# Side-chain replacements in a minibinder against a PaaI family thioesterase

The starting design was a helical minibinder of 67 residues, modelled with its second and fourth helices against a PaaI family thioesterase from Pseudomonadota.

Target: MDRPVPPEGWKAMEFPGLIGRLGPLLSQRNGDGWRYGLVVEPMHTNVLGIVHGGTLMTLLDQTATLEAVWRTRERSIVTISMTTRFLGAGRLGDLLVGEGRLTKVTRSLIFLEAAISAGGEPVADASVIMKRTGTGGKE

Starting binder: SRIEEAARRLAAQANGRPDDLAHDILFMSPEILEEEYGLTGYDRDERRDLADLSLELARRVEALRAQ

The predicted pose of the binder on its target:
Amino acid sequence: MDRPVPPEGWKAMEFPGLIGRLGPLLSQRNGDGWRYGLVVEPMHTNVLGIVHGGTLMTLLDQTATLEAVWRTRERSIVTISMTTRFLGAGRLGDLLVGEGRLTKVTRSLIFLEAAISAGGEPVADASVIMKRTGTGGKE
Amino acid sequence: SRIEEAARRLAAQANGRPDDLAHDILFMSPEILEEEYGLTGYDRDERRDLADLSLELARRVEALRAQ
């Protein structure tokens, strides 16, 4: 069973479902936090040959989710809003790098900004709101 | 407890990277956790508690080594 070798300095993560099918998602320590990565393969691109907006939104959502869990330890969350800007093209072979930043936590909501870059250039960003789910959210 | 015993074992093997250990416990698949860390049968609440305690203990080990 051969897994792709992650780029130097990155570690492969295994997730079920959509992220696992698009993946592997990569992680790397970044200061006192984390950033996440996805190497662009043909399945990630649209009919124009650039990274599909849906791929970018999925990576933004996952980046925000992992940052929220890391900072708050709350695992019972759902995304209720994501406002996305598509700023540049990702291309086959690029390493897309996602970073999240928690901006506010209330009793029931978690607010984040997430951004994706390639080679240091902006590709997409989003403002994300997550809701803590019911009794599970008290964990 | 089972979580305390596991946390002590994991903290001893953190090898100067306690945040990496906690991140793995929180996010890696059950298969990877079993293969890499010998962890089986932990639900999400237990994994959160395990990650927090392992991080705390591993940081204490690292601080003692720096003395």

The binder's helix 2 lay across a largely hydrophobic patch formed by the target's Met13, Trp34, Tyr36, Leu66, Val69 and Trp70. Helix 4 met a target loop carrying Arg73 and Arg75, while the start of helix 3 lay near the target's Glu14. All structures and binding changes described here came from computational prediction, and none was measured in the lab. Each mutant was built on, and compared with, the best design so far, called the baseline.

## His23 to Tyr and Asp52 to Tyr

Replacing the binder's His23 (helix 2) and Asp52 (helix 4) with tyrosines gave a poorer predicted binder. His23 had nestled among the target's Met13, Trp34, Tyr36 and Trp70, hydrogen-bonding to Tyr36, and Asp52 had formed a salt bridge with target Arg73. The mutant could not be placed reliably. Crowding at the first site or lost charge at the second could have been responsible.

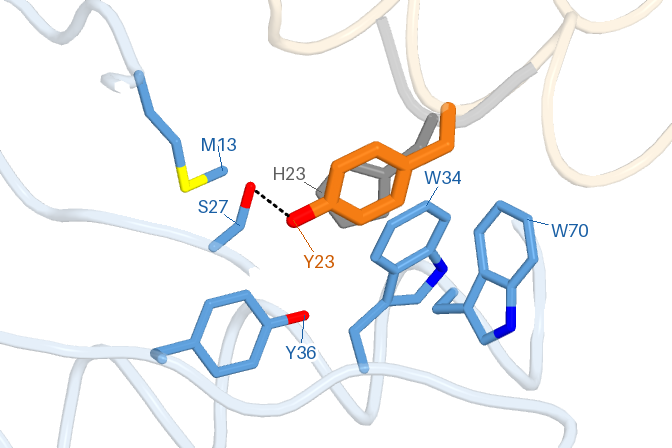
His23 to Tyr near target Met13, Trp34, Tyr36 and Trp70, with the old side chain gray, the new one orange and target residues blue. Dashes in these pictures mark polar contacts in a single prediction; only those that persist from model to model count as bonds in the text.

## Leu26 to Tyr and Asp52 to Glu

With Leu26 to Tyr in helix 2 and Asp52 to Glu in helix 4, the design was predicted to bind more weakly. Leu26 had rested against the target's Trp70 and Arg73, where a larger, more polar ring may not have fitted. Glutamate preserved the charge at position 52 but lengthened its reach. No dependable arrangement emerged to distinguish these possibilities.

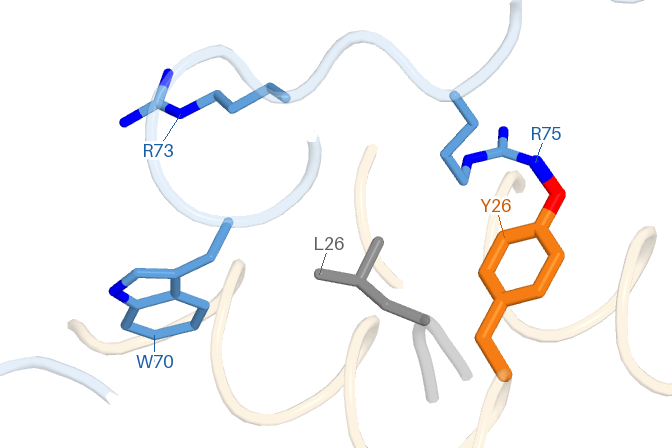
Leu26 to Tyr beside target Trp70, Arg73 and Arg75.

## Asp19 to Val and His23 to Val

The helix 2 mutant combining Asp19 to Val and His23 to Val was expected to be a weaker binder. Asp19 had touched the target's Trp70 and paired with its Arg29. Valine could supply neither that salt bridge nor the histidine's hydrogen bond, and it suits helices poorly, though the mutant's position was too uncertain to confirm any cause.

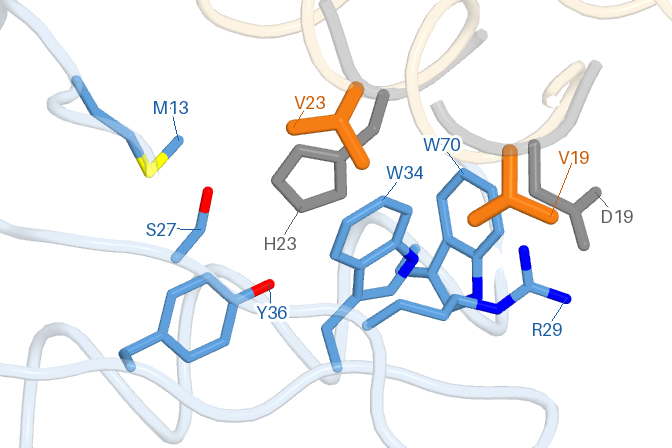
Asp19 to Val and His23 to Val, overlaid on the earlier design's pose, near target Arg29, Trp34, Tyr36 and Trp70.

## Asp19 to Pro and Arg48 to Lys

Asp19 to Pro in helix 2, together with Arg48 to Lys in helix 4, also made a poorer predicted binder, with no well-defined placement. Proline removed the acid facing target Arg29, while lysine kept a positive charge where Arg48 had lain against target Arg73. Neither was tested alone, so the starting design remained the baseline with the cause unresolved.

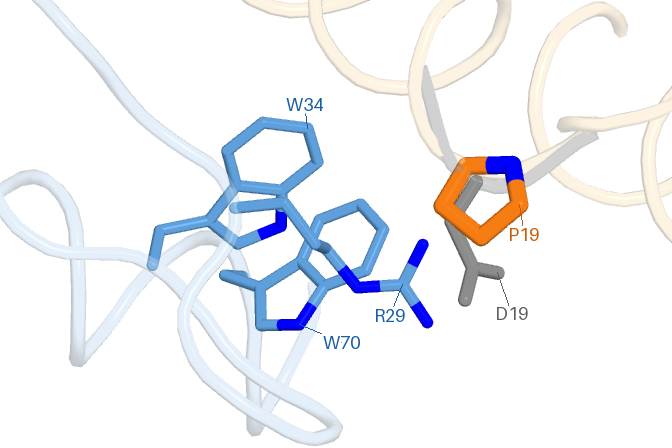
Asp19 to Pro, superimposed on the earlier design's pose, beside target Arg29, Trp34 and Trp70.

## Asp20 to Glu and Ile32 to Glu

The mutant carrying Asp20 to Glu in helix 2 and Ile32 to Glu in helix 3 was predicted to bind more tightly. Glu20 leaned on the target's Trp34, as the aspartate had. Glu32 kept the isoleucine's contact with target Glu14, but now brought like charges together, and the binder's Met28 stopped packing against target Lys11 and Met13. These contacts did not explain the gain. Both replacements entered the baseline.

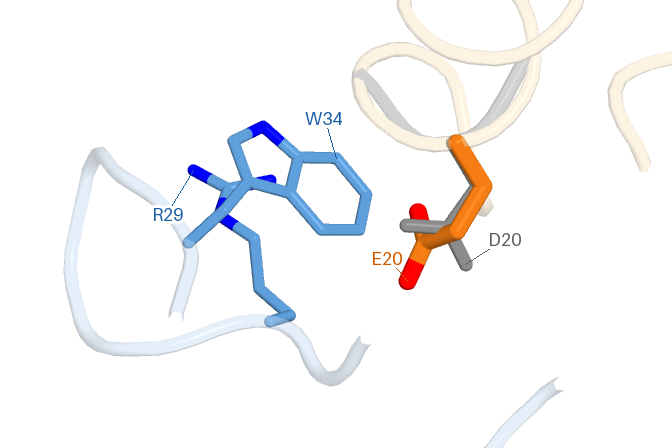
Asp20 to Glu next to target Arg29 and Trp34.

## Arg47 to Trp and Asp52 to Glu

Pairing Arg47 to Trp with Asp52 to Glu, both in helix 4, produced a much poorer predicted binder. Arg47 had sat near the like-charged target Arg75, but any relief from removing it was not enough, and the complex could not be modelled with confidence. Tryptophan's bulk or a disturbed salt bridge to target Arg73 may have mattered. Every mutant altering Asp52 had fared worse, though always alongside another replacement.

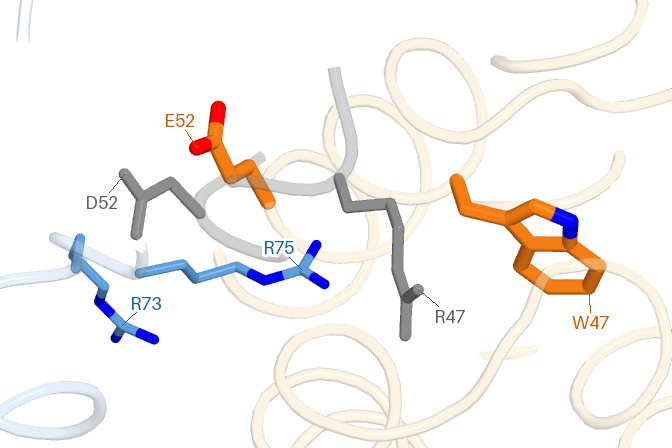
Arg47 to Trp and Asp52 to Glu facing target Arg73 and Arg75.

## Arg48 to Phe

With Arg48 to Phe alone in helix 4, the design was expected to be a stronger binder. The arginine had packed against target Arg73, whereas the phenyl ring reached the target's Val69, Arg73 and Arg75. The neighborhood also rearranged: the binder's Asp45 and Asp49 formed salt bridges with Arg75, its Arg44 moved a hydrogen bond from target Ser76 to the Arg75 backbone, and its Leu26 lost a backbone hydrogen bond to Arg75.

A neutral ring of this size probably suited the site because it could lie against valine and the arginine side chains without adding positive charge. Phe48 was carried forward.

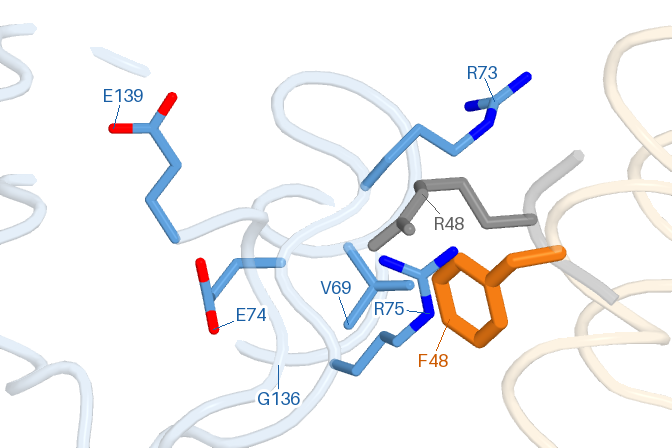
Arg48 to Phe among target Val69, Arg73, Glu74 and Arg75.

## Pro18 to Lys and Met28 to Gly

Pro18 to Lys in helix 2, combined with Met28 to Gly in the following loop, gave a better predicted binder. Position 18 made no lasting target contact in either form, and glycine gave up only a glancing touch on target Lys11. Elsewhere, the binder's Glu32 left target Glu14 for a salt bridge with Lys11, although its Glu31 now approached Glu14. Binder Asp45 added a backbone hydrogen bond to target Arg75. The benefit was probably indirect, perhaps through altered backbone flexibility, and the pair joined the baseline together.

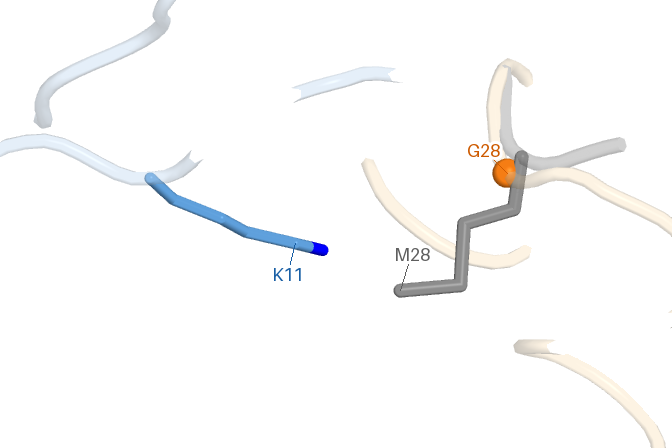
Met28 to Gly near target Lys11.

## Asp24 to Ala and Phe27 to Trp

The helix 2 replacements Asp24 to Ala and Phe27 to Trp yielded a mutant predicted to bind more weakly. Alanine gave up the salt bridge to target Lys11. Tryptophan kept the phenylalanine's contacts with the target's Met13, Leu66 and Val69 and added Phe15. However, binder His23 no longer packed against target Tyr36, and binder Leu26 and Phe48 came away from target Arg73. The larger ring may have displaced its neighbors.

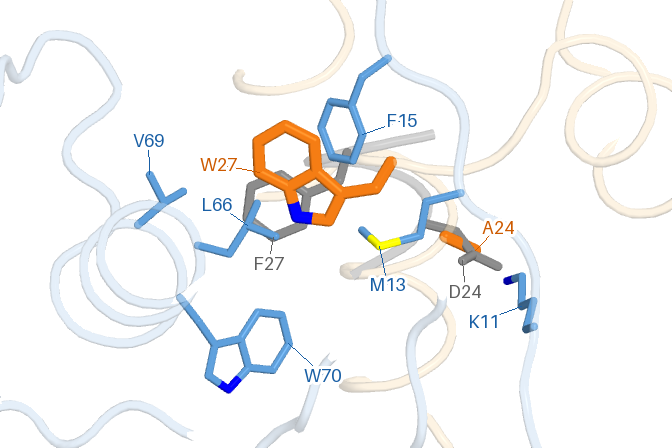
Asp24 to Ala and Phe27 to Trp with target Lys11, Met13, Phe15, Leu66 and Val69.

## Phe27 to Trp and Ser29 to Thr

When Phe27 to Trp was paired with Ser29 to Thr in the adjoining loop, the result was again a poorer predicted binder. Trp27 reached target Phe15 and made a backbone hydrogen bond with target Glu14. Thr29 grazed the target's Ala12 and Glu14, where serine had grazed only Glu14. Meanwhile binder His23 lost its packing with target Met13 and Tyr36, and binder Leu26 left target Trp70. New peripheral contacts apparently came at the expense of central ones.

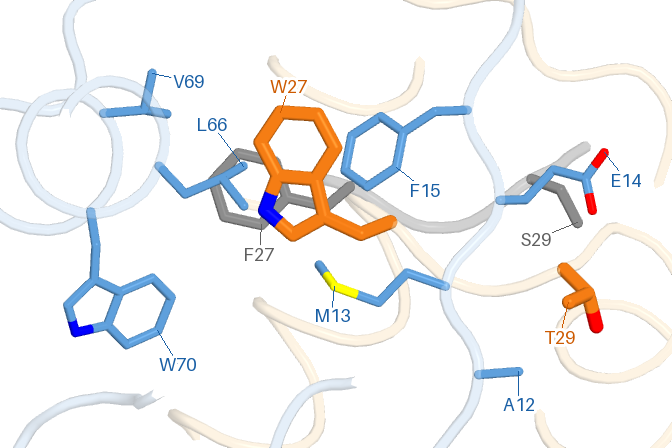
Phe27 to Trp and Ser29 to Thr near target Ala12, Met13, Glu14 and Phe15.

## Ser29 to Thr and Pro30 to Arg

Ser29 to Thr with Pro30 to Arg, at the start of helix 3, was expected to be a weaker binder. Thr29 now settled against the target's Ala12, Met13 and Glu14. Arg30, unlike the proline, engaged Glu14 through packing and a backbone hydrogen bond. Yet binder His23 lost target Met13, and binder Leu26 lost target Arg73, suggesting that closer engagement of this loop had shifted helix 2.

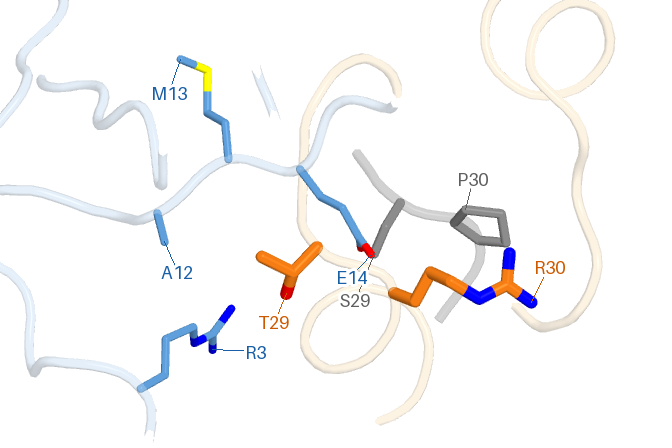
Ser29 to Thr and Pro30 to Arg beside target Ala12, Met13 and Glu14.

## Phe48 to Trp

The single replacement Phe48 to Trp in helix 4 was predicted to bind far more weakly. Tryptophan touched the same target residues, Val69, Arg73 and Arg75, but the binder's Leu26 lost target Trp70 and Arg73, and its His23 stopped packing on target Tyr36. New contacts, including those of binder Phe27 with target Glu14 and Phe15, did not compensate. The indole was probably too large to fit without unseating helix 2.

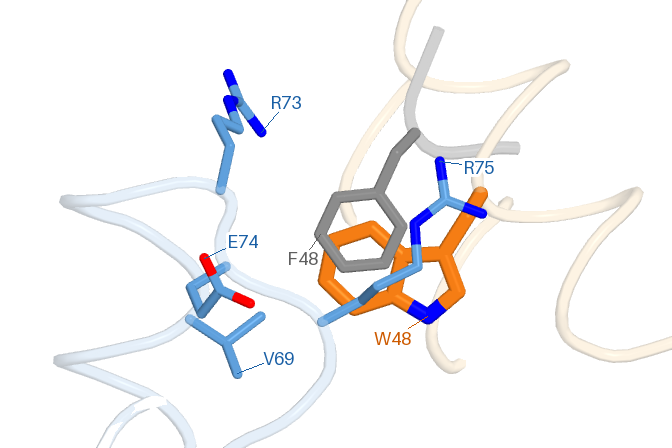
Phe48 to Trp among target Val69, Arg73, Glu74 and Arg75.

## Asp24 to Ala

On its own, Asp24 to Ala in helix 2 left predicted binding essentially unchanged, and was not adopted. The salt bridge with target Lys11 dwindled to a faint contact and so appeared dispensable. Binder His23 also lost its packing on target Tyr36, evidently a tolerable change by itself. This pointed to Trp27 as the likelier liability in their earlier combination.

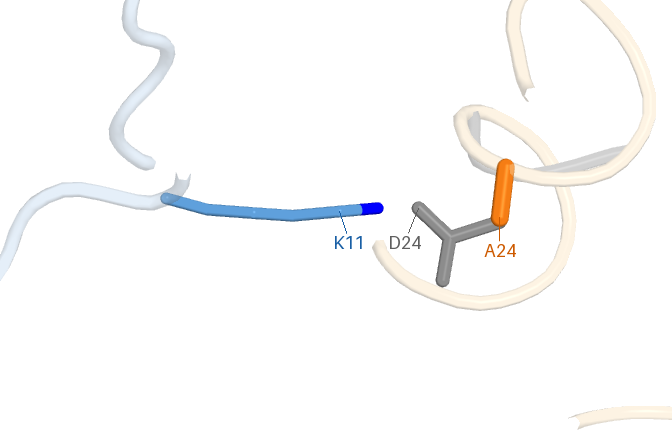
Asp24 to Ala opposite target Lys11.

## Asp45 to Phe

Asp45 to Phe in helix 4 made a poorer predicted binder. The aspartate had held target Arg75 through a salt bridge and a backbone hydrogen bond, whereas the ring simply lay against the target's Arg75 and Gly136. Although phenylalanine had helped one turn away, this position seemed to need charge pairing more than packing.

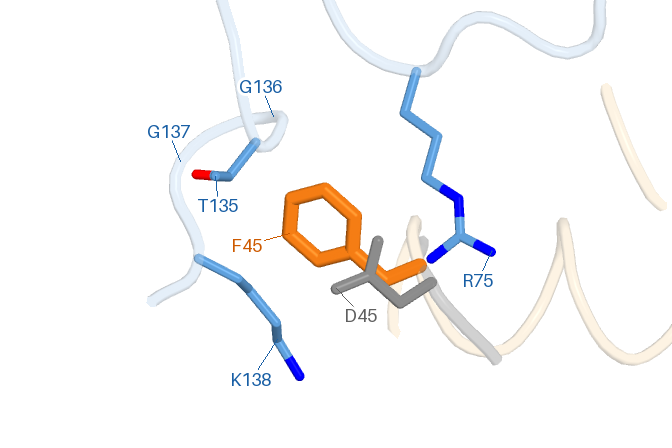
Asp45 to Phe near target Arg75 and Gly136.

## Ser29 to Lys and Asp49 to Asn

With Ser29 to Lys in the loop and Asp49 to Asn in helix 4, the design was expected to be a much weaker binder. Lys29 gained a salt bridge with target Glu14 but approached the like-charged target Arg3. Asn49 reduced a salt bridge with target Arg75 to a hydrogen bond. Either the repulsion or the lost charge pair could have contributed.

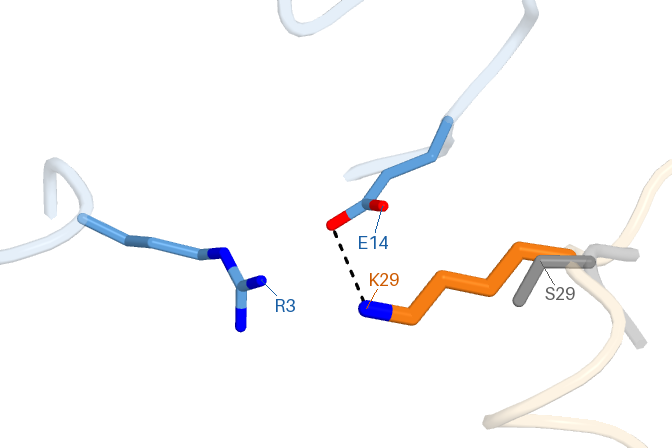
Ser29 to Lys with target Arg3 and Glu14.

## Asp24 to Ala and Asp43 to Ser

Combining Asp24 to Ala with Asp43 to Ser, in the loop before helix 4, was predicted to bind about as tightly as the baseline, which was retained. Ala24 again only brushed target Lys11, and neither side chain at position 43 contacted the target consistently. Unlike the acids facing target Arg75, these two seemed to contribute little.

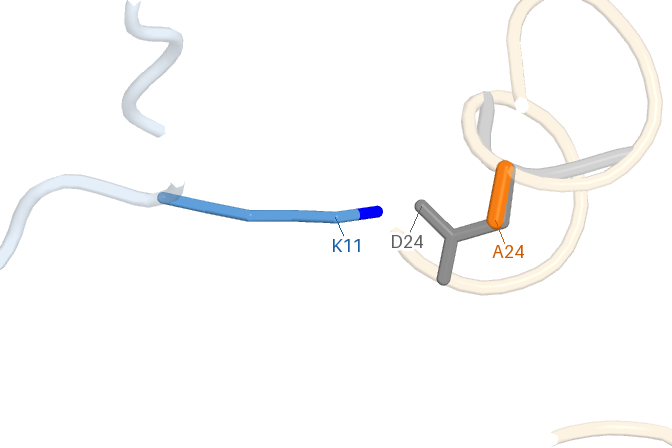
Asp24 to Ala alongside target Lys11.

## The resulting design and what the target favors

The best design carried Pro18 to Lys, Asp20 to Glu, Met28 to Gly, Ile32 to Glu and Arg48 to Phe. It was predicted to bind far more tightly than the start, with a confidently modelled interface in which its Glu20 also paired with target Arg29.

Final binder: SRIEEAARRLAAQANGRKDELAHDILFGSPEELEEEYGLTGYDRDERFDLADLSLELARRVEALRAQ

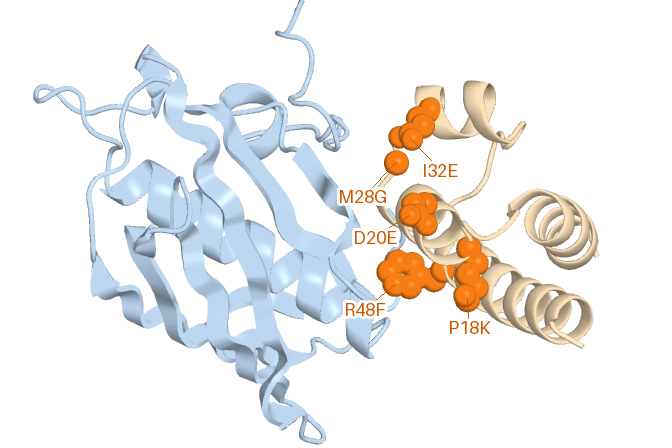
The whole final complex, with the target pale blue, the binder pale orange and side chains that differ from the start as orange spheres.

The predictions favored keeping helix 2 seated on the target's hydrophobic patch, with binder His23 at Trp34 and Tyr36, binder Ala22 and Leu26 on Trp70, and binder Phe27 against Met13, Leu66 and Val69. In helix 4, they favored phenylalanine at position 48, against target Val69 and the neighboring arginines.

Around this core, they favored binder acids facing target arginines: Asp19 and Glu20 at Arg29, Asp52 at Arg73, and Asp45 and Asp49 at Arg75. Of these, only Asp45 was tested in isolation, and the binder's Asp24 could be spared. The predictions argued against tryptophan at binder position 48 and probably 27, against neutralizing the acids at target Arg75, and against extra contacts near target Glu14 that came with looser packing of helix 2.